Designing a minibinder against a bacterial response regulatory domain

The surface covered by the binder was a helix and its neighbouring loops on a bacterial response regulatory domain-containing protein, a patch of nonpolar side chains bordered by charged ones.

The target sequence: MATGSETVLVVEDEEAVRRIAERILRGAGYKVLTAAGGGEAMLHCEKHSGTIDLLLTDVVMPQMSGRELAERLAKMNPRLKVLYMSGYTDNAIVHHGVLDPGTRFIGKPFAAAELTRKVREVLDERKAAGK

The starting binder, 94 residues long: SEAEEVERNVAAILEGFALLGDDEERLVARFARLFVRFLRRNPRVRRMMRRRLAAGAFEDEELADLLERLLDAVDEGSPEAYEVAERVARRAAR

This is the structural model for those sequences.
Amino acid sequence: MATGSETVLVVEDEEAVRRIAERILRGAGYKVLTAAGGGEAMLHCEKHSGTIDLLLTDVVMPQMSGRELAERLAKMNPRLKVLYMSGYTDNAIVHHGVLDPGTRFIGKPFAAAELTRKVREVLDERKAAGK
Amino acid sequence: SEAEEVERNVAAILEGFALLGDDEERLVARFARLFVRFLRRNPRVRRMMRRRLAAGAFEDEELADLLERLLDAVDEGSPEAYEVAERVARRAAR
């Protein structure tokens, strides 16, 4: 299982899925902050500015989409990396047409090994380019 | 392949039940409802699960029995699918 010690902000409106992601990532050594939506996520970023390394967010959420959230947070922290979570059944096809080139995503449901591997991949690509 | 993707999705869901464990019955129940809705929308997943059960892929005989009951309830459109899914969750969490 891929591991790390970076800080991940998990944004997921479904409480059970949010708890599963939290347990997977903490079990892999990551520091984890959680939010049910964009408002709470913004509060975490204001409070912990510059210390969050990765945003793991639903693409589709009530009120504020994961894309809108990522755009807002990138203005506050240009080094922030983003990994999108997409829905259980038709996650990638619809969202690929809307998302920017190079967008990273993982489909739900995800296994622990799948999530930790993808998170490590996203963090490592950014880590190699920046100090 | 579609068959490999289906297997991964089912395994990830069962792992999710184990990760929740006995900590909070409410979250287990919420995830069980997601599982039932997933099964209802995915007849190909149901067919693959039945094939795996018939092939003896699940060593836990009680879990296998519950999964068969769950698939029957979903196929019939029975409201008992949710109760059976919670029993699957409790068994998978052990």

The binder's first helix lay across target P109 to A112 and reached I20 and I24. A binder loop faced target R19, and the second helix met target E14, E15, A16, I20 and Y88. All structures and effects on binding here came from computational prediction, not from experiments. Each candidate was made from the incumbent, the best design so far, and compared with it.

1. The first candidate carried N9F/R44Y/E80R, and predicted binding was improved. Phenylalanine rested on target P109 as asparagine had, while binder positions 44 and 80 made no lasting contact. An aromatic ring plausibly suited proline's nonpolar surface better, but its contribution was not isolated. All three replacements were carried forward.

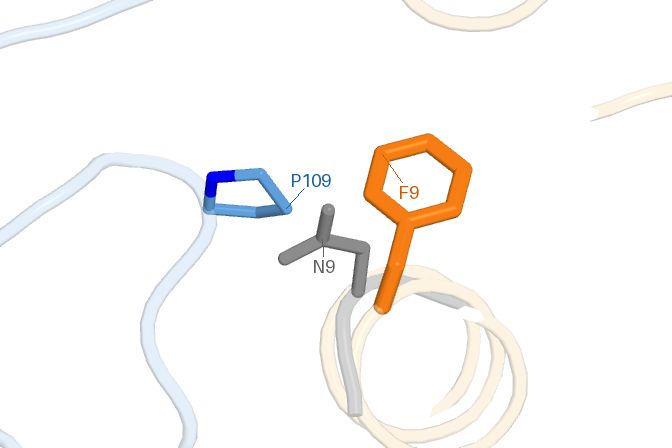
N9F beside target P109, with the old side chain in gray, the new one in orange and the target in blue. In every panel, a dashed line is a polar contact in that particular model; only those that persist from model to model count as bonds in the text.

2. With R8L/I13R, the modelled interaction got much weaker, and the binder could not be placed reliably. Binder R8 had only grazed target E114, whereas I13 had packed against target P109. Putting a long, charged arginine into that nonpolar contact seemed the likelier problem.

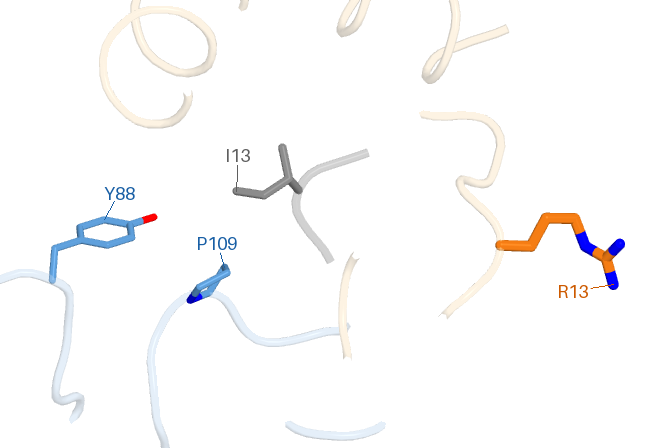
I13R laid onto the incumbent's pose, with target Y88 and P109.

3. E4R/G16Q reduced predicted binding. Binder position 4 stayed off the interface. Where glycine had just brushed target I20, glutamine packed against I20 and P109 and hydrogen-bonded to the F110 backbone. However, target R23 lost its hydrogen bond to binder L20 and its salt bridge to E24, gaining a contact with binder D23. Making room for glutamine may have disturbed that edge.

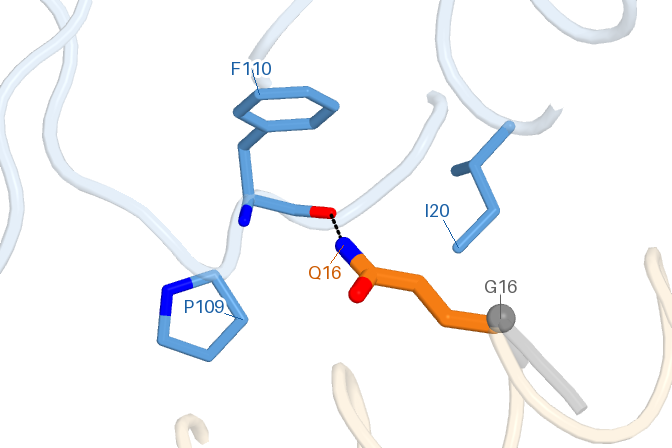
G16Q with target I20, P109 and F110.

4. Predicted binding was essentially unchanged by E15Q/F31W. Binder Q15 kept the hydrogen bond to the target A112 backbone, suggesting that this bond needed no charge. Tryptophan retained phenylalanine's contacts with target A16 and I20 and added V17 and P109, although binder L27 lost target A16. The incumbent stayed.

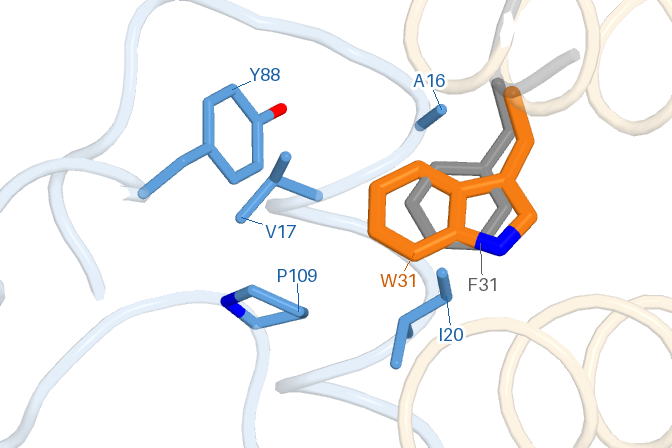
F31W with target A16, V17, I20, Y88 and P109.

5. Next came L27F/F31L, for which predicted binding was far weaker. Binder L27 had lain against target E15, A16 and R19, and F31 against A16 and I20. The swap kept both positions hydrophobic yet left no dependable pose, so shape probably mattered at one or both.

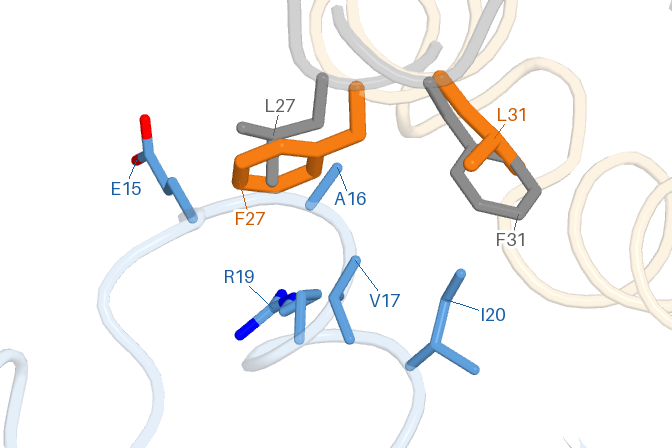
L27F/F31L with target E15, A16, V17, R19 and I20.

6. I13G/E24R sharply reduced predicted binding, leaving the binder's placement uncertain. Glycine removed the side chain that had met target P109, and arginine reversed a charge that had paired with target R19 and R23. Lost packing, repulsion or both could have been responsible.

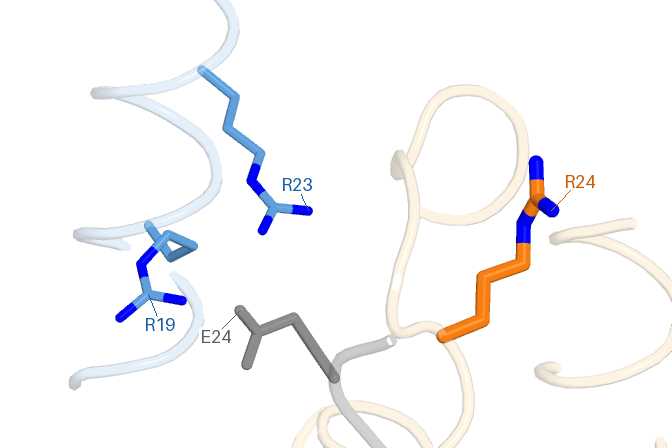
E24R superimposed on the incumbent's pose, with target R19 and R23.

7. The modelled interaction got far weaker with L19K/E24G, and no clear pose emerged. Binder L19 had covered target I24, a nonpolar partner less suited to lysine. Glycine at binder position 24 also removed the carboxylate that had bridged target R19 and R23. The two effects could not be separated.

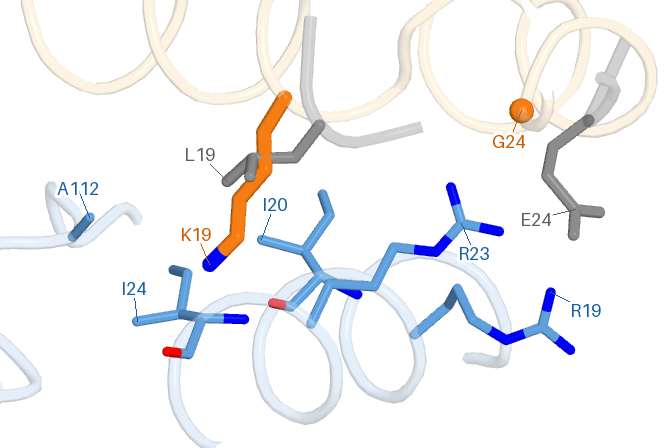
L19K/E24G on the incumbent's pose, with target R19, I20, R23, I24 and A112.

8. R26E/R30E/Y82D left predicted binding about the same. Both salt bridges to target E15 and E14 disappeared. Binder E26 made no stable contact, and position 82 remained off the interface. Binder E30 sat near those two acids, but hydrogen-bonded to the backbone of target E15 and A16 and packed against A16, perhaps compensating. These replacements were not kept.

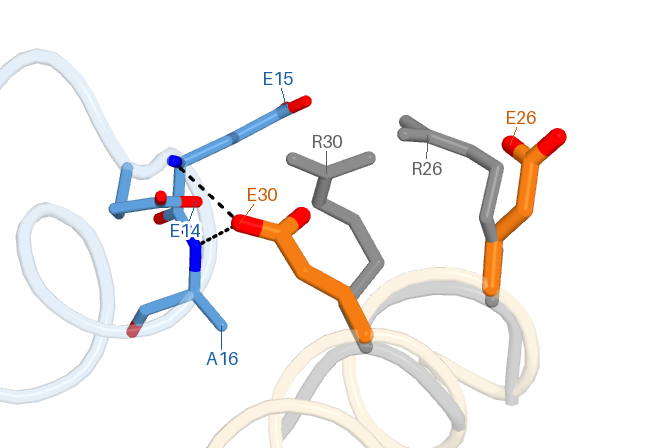
R26E/R30E with target E14, E15 and A16.

9. For F9Q/F38Y/Y82D, predicted binding was again little changed. Binder Q9 touched target Y88 as well as P109, Y38 kept the contact with Y88, and D82 had none. Binder R8 gained a salt bridge to target E114. A ring at position 9 thus appeared dispensable in this combination, and the incumbent stood.

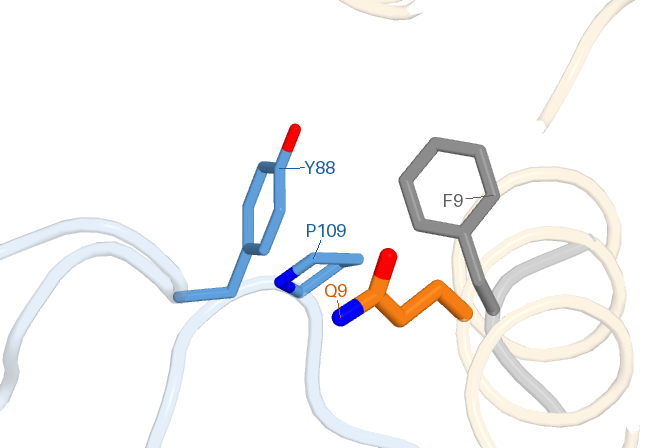
F9Q with target Y88 and P109.

10. E24Y/F38I made predicted binding much weaker, with no trustworthy placement. Tyrosine could not reproduce glutamate's salt bridges to target R19 and R23, while isoleucine put a branched side chain where a ring had met target Y88. Either might have accounted for the loss.

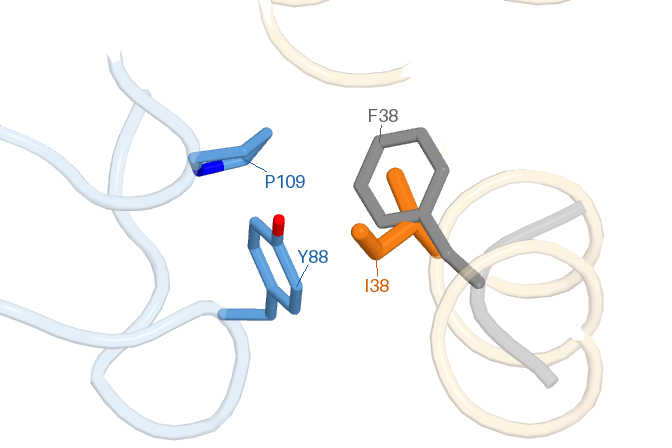
F38I with target Y88 and P109.

11. After E15G/F31V, predicted binding was greatly reduced and the pose was unresolved. Glycine removed the side chain that had bonded to target A112, and valine was probably too short to cover target A16 and I20 as phenylalanine had. Both newcomers also tend to favor helices less.

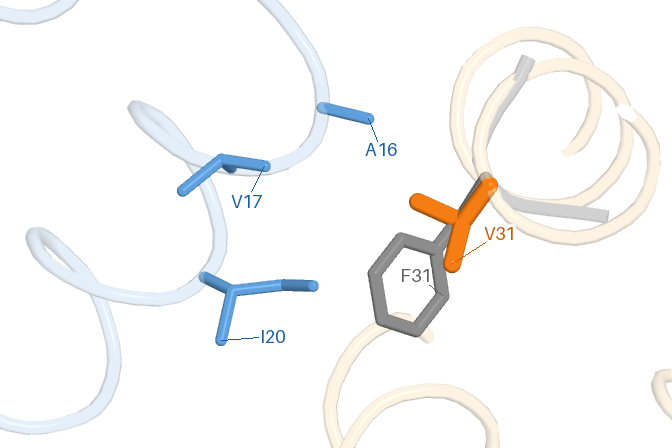
F31V laid onto the incumbent's pose, with target A16, V17 and I20.

12. L20F/F38V gave a far weaker modelled interaction and no settled arrangement. Binder L20 had fitted against target R19 and I20, where a rigid ring may have been too bulky. Valine at binder position 38 offered less reach toward target Y88, another possible cause.

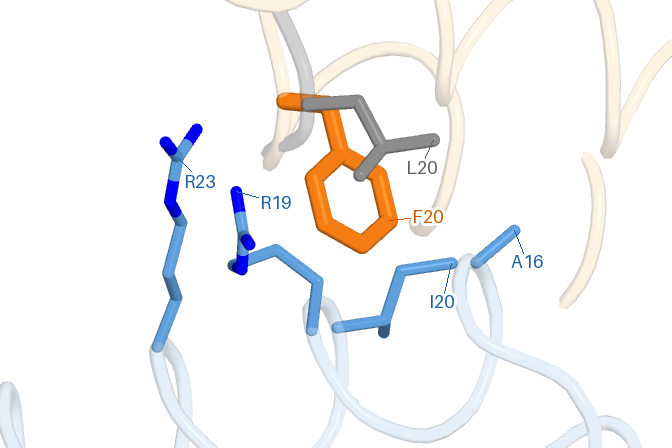
L20F on the incumbent's pose, with target A16, R19, I20 and R23.

13. Predicted binding was much weaker for F9Y/A12I/E24V, which could not be positioned with confidence. Binder A12 had nestled against target P109, F110 and A111, perhaps leaving no room for isoleucine. Valine removed the charge facing target R19 and R23, while tyrosine added a hydroxyl to the ring that had met P109.

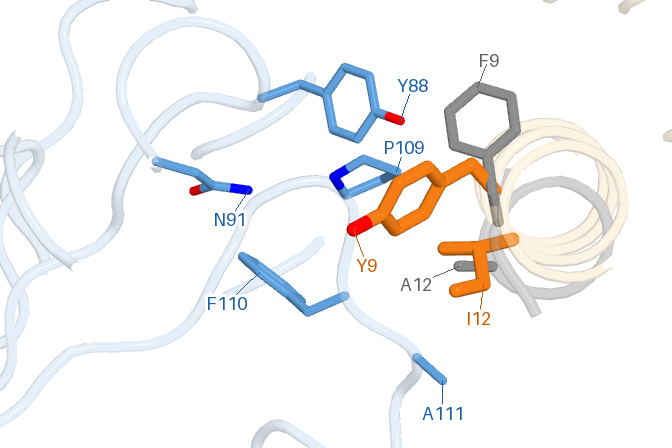
F9Y/A12I with target Y88, N91, P109, F110 and A111.

14. With A12S/R30L/L34I, predicted binding was severely reduced, and no reliable pose remained. Serine added polarity where alanine had met target P109 to A111. Binder R30 and L34 had both contacted target E14. Leucine at position 30 could make neither arginine's salt bridge nor glutamate's hydrogen bonds, which may have contributed.

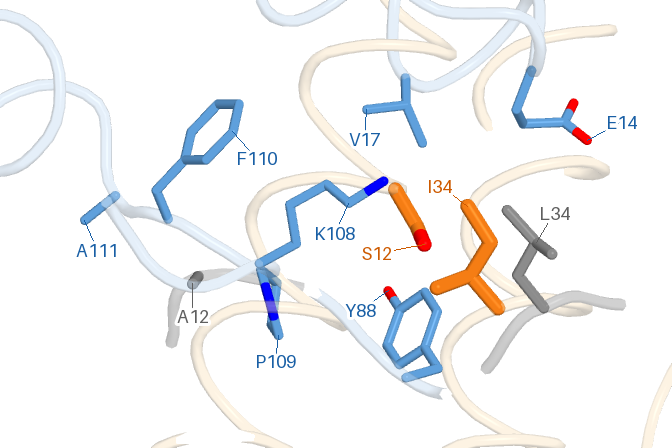
A12S/L34I on the incumbent's pose, with target E14, V17, Y88, K108, P109, F110 and A111.

15. L19D/R26I/L27W made the modelled interaction far weaker and its geometry uncertain. Aspartate brought charge to the contact with target I24, and tryptophan may have crowded target E15, A16 and R19. Losing binder R26's salt bridge seemed a lesser concern, since candidate 8 had tolerated that.

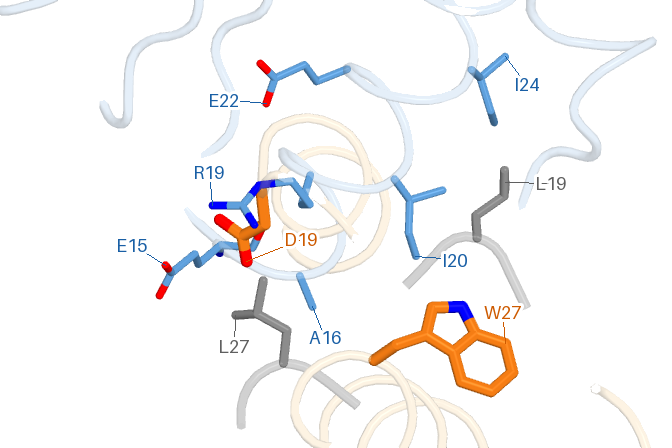
L19D/L27W on the incumbent's pose, with target E15, A16, R19, I20, E22 and I24.

16. For F38M/Y82D, predicted binding was stronger. Methionine gave up phenylalanine's packing on target Y88 and only skimmed P109, binder L34 lost its packing on target E14, and position 82 still made no stable contact. These contacts did not explain the gain. Both replacements entered the new incumbent.

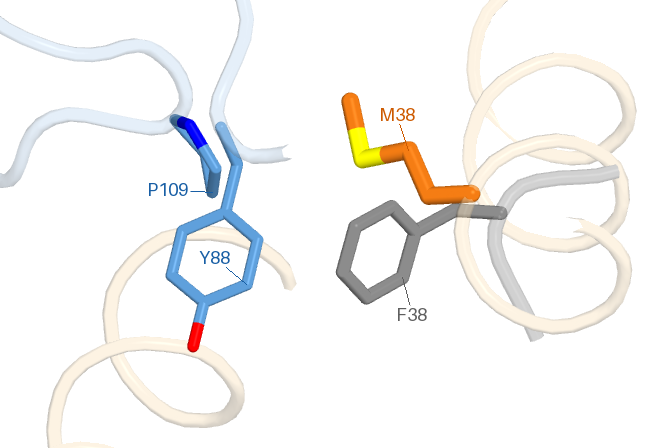
F38M with target Y88 and P109.

17. I13V/G16N/L34I left predicted binding roughly unchanged. Valine kept the contact with target P109, asparagine packed on target I20 and bonded to the F110 backbone, and isoleucine firmed up a glancing contact with target E14. Possibly offsetting this, binder E15 and F31 lost packing on target A112 and A16, respectively. The incumbent was retained.

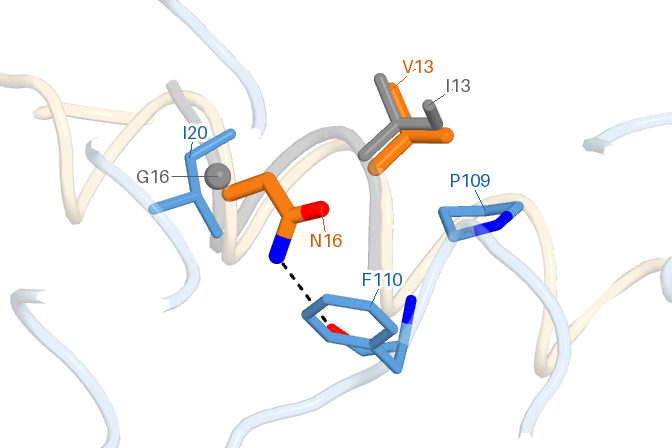
I13V/G16N with target I20, P109 and F110.

The best design was candidate 16, carrying N9F/F38M/R44Y/E80R/Y82D. Its predicted binding was far stronger than the starting binder's, and its interface was modelled with confidence.

The final sequence: SEAEEVERFVAAILEGFALLGDDEERLVARFARLFVRMLRRNPYVRRMMRRRLAAGAFEDEELADLLERLLDAVDEGSPRADEVAERVARRAAR

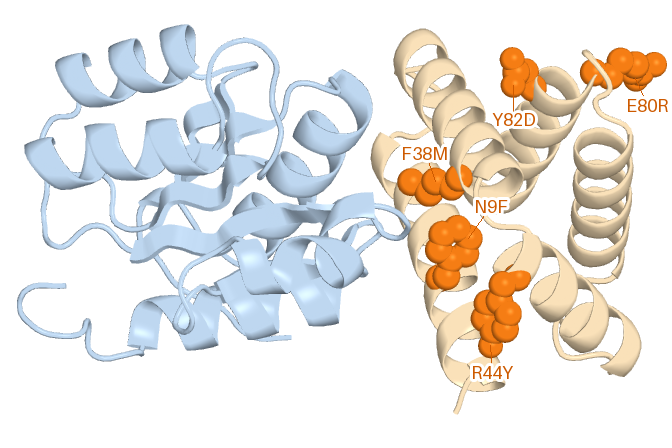
The final complex, with the target in pale blue, the binder in pale orange and side chains that differ from the start as orange spheres.

So what did this target want? The predictions favored closely fitted nonpolar side chains: binder F9, a small A12 and I13 around target P109, then L19, L20, L27 and an aromatic F31 along the target helix. Binder F9 and V45 covered target Y88. At the edges, they favored an acid at binder position 24 facing target R19 and R23, and glutamate or glutamine at position 15 for the target A112 backbone. The salt bridges from binder R26 and R30 appeared negotiable.

The predictions disfavored candidates that removed the acid at binder position 24, put charge at 13 or 19, enlarged 20 or 27, replaced A12, shrank F31, or placed valine or isoleucine at 38. Position 16 fared better with glycine or asparagine than with glutamine. Because every candidate combined replacements, each of these preferences remained an inference.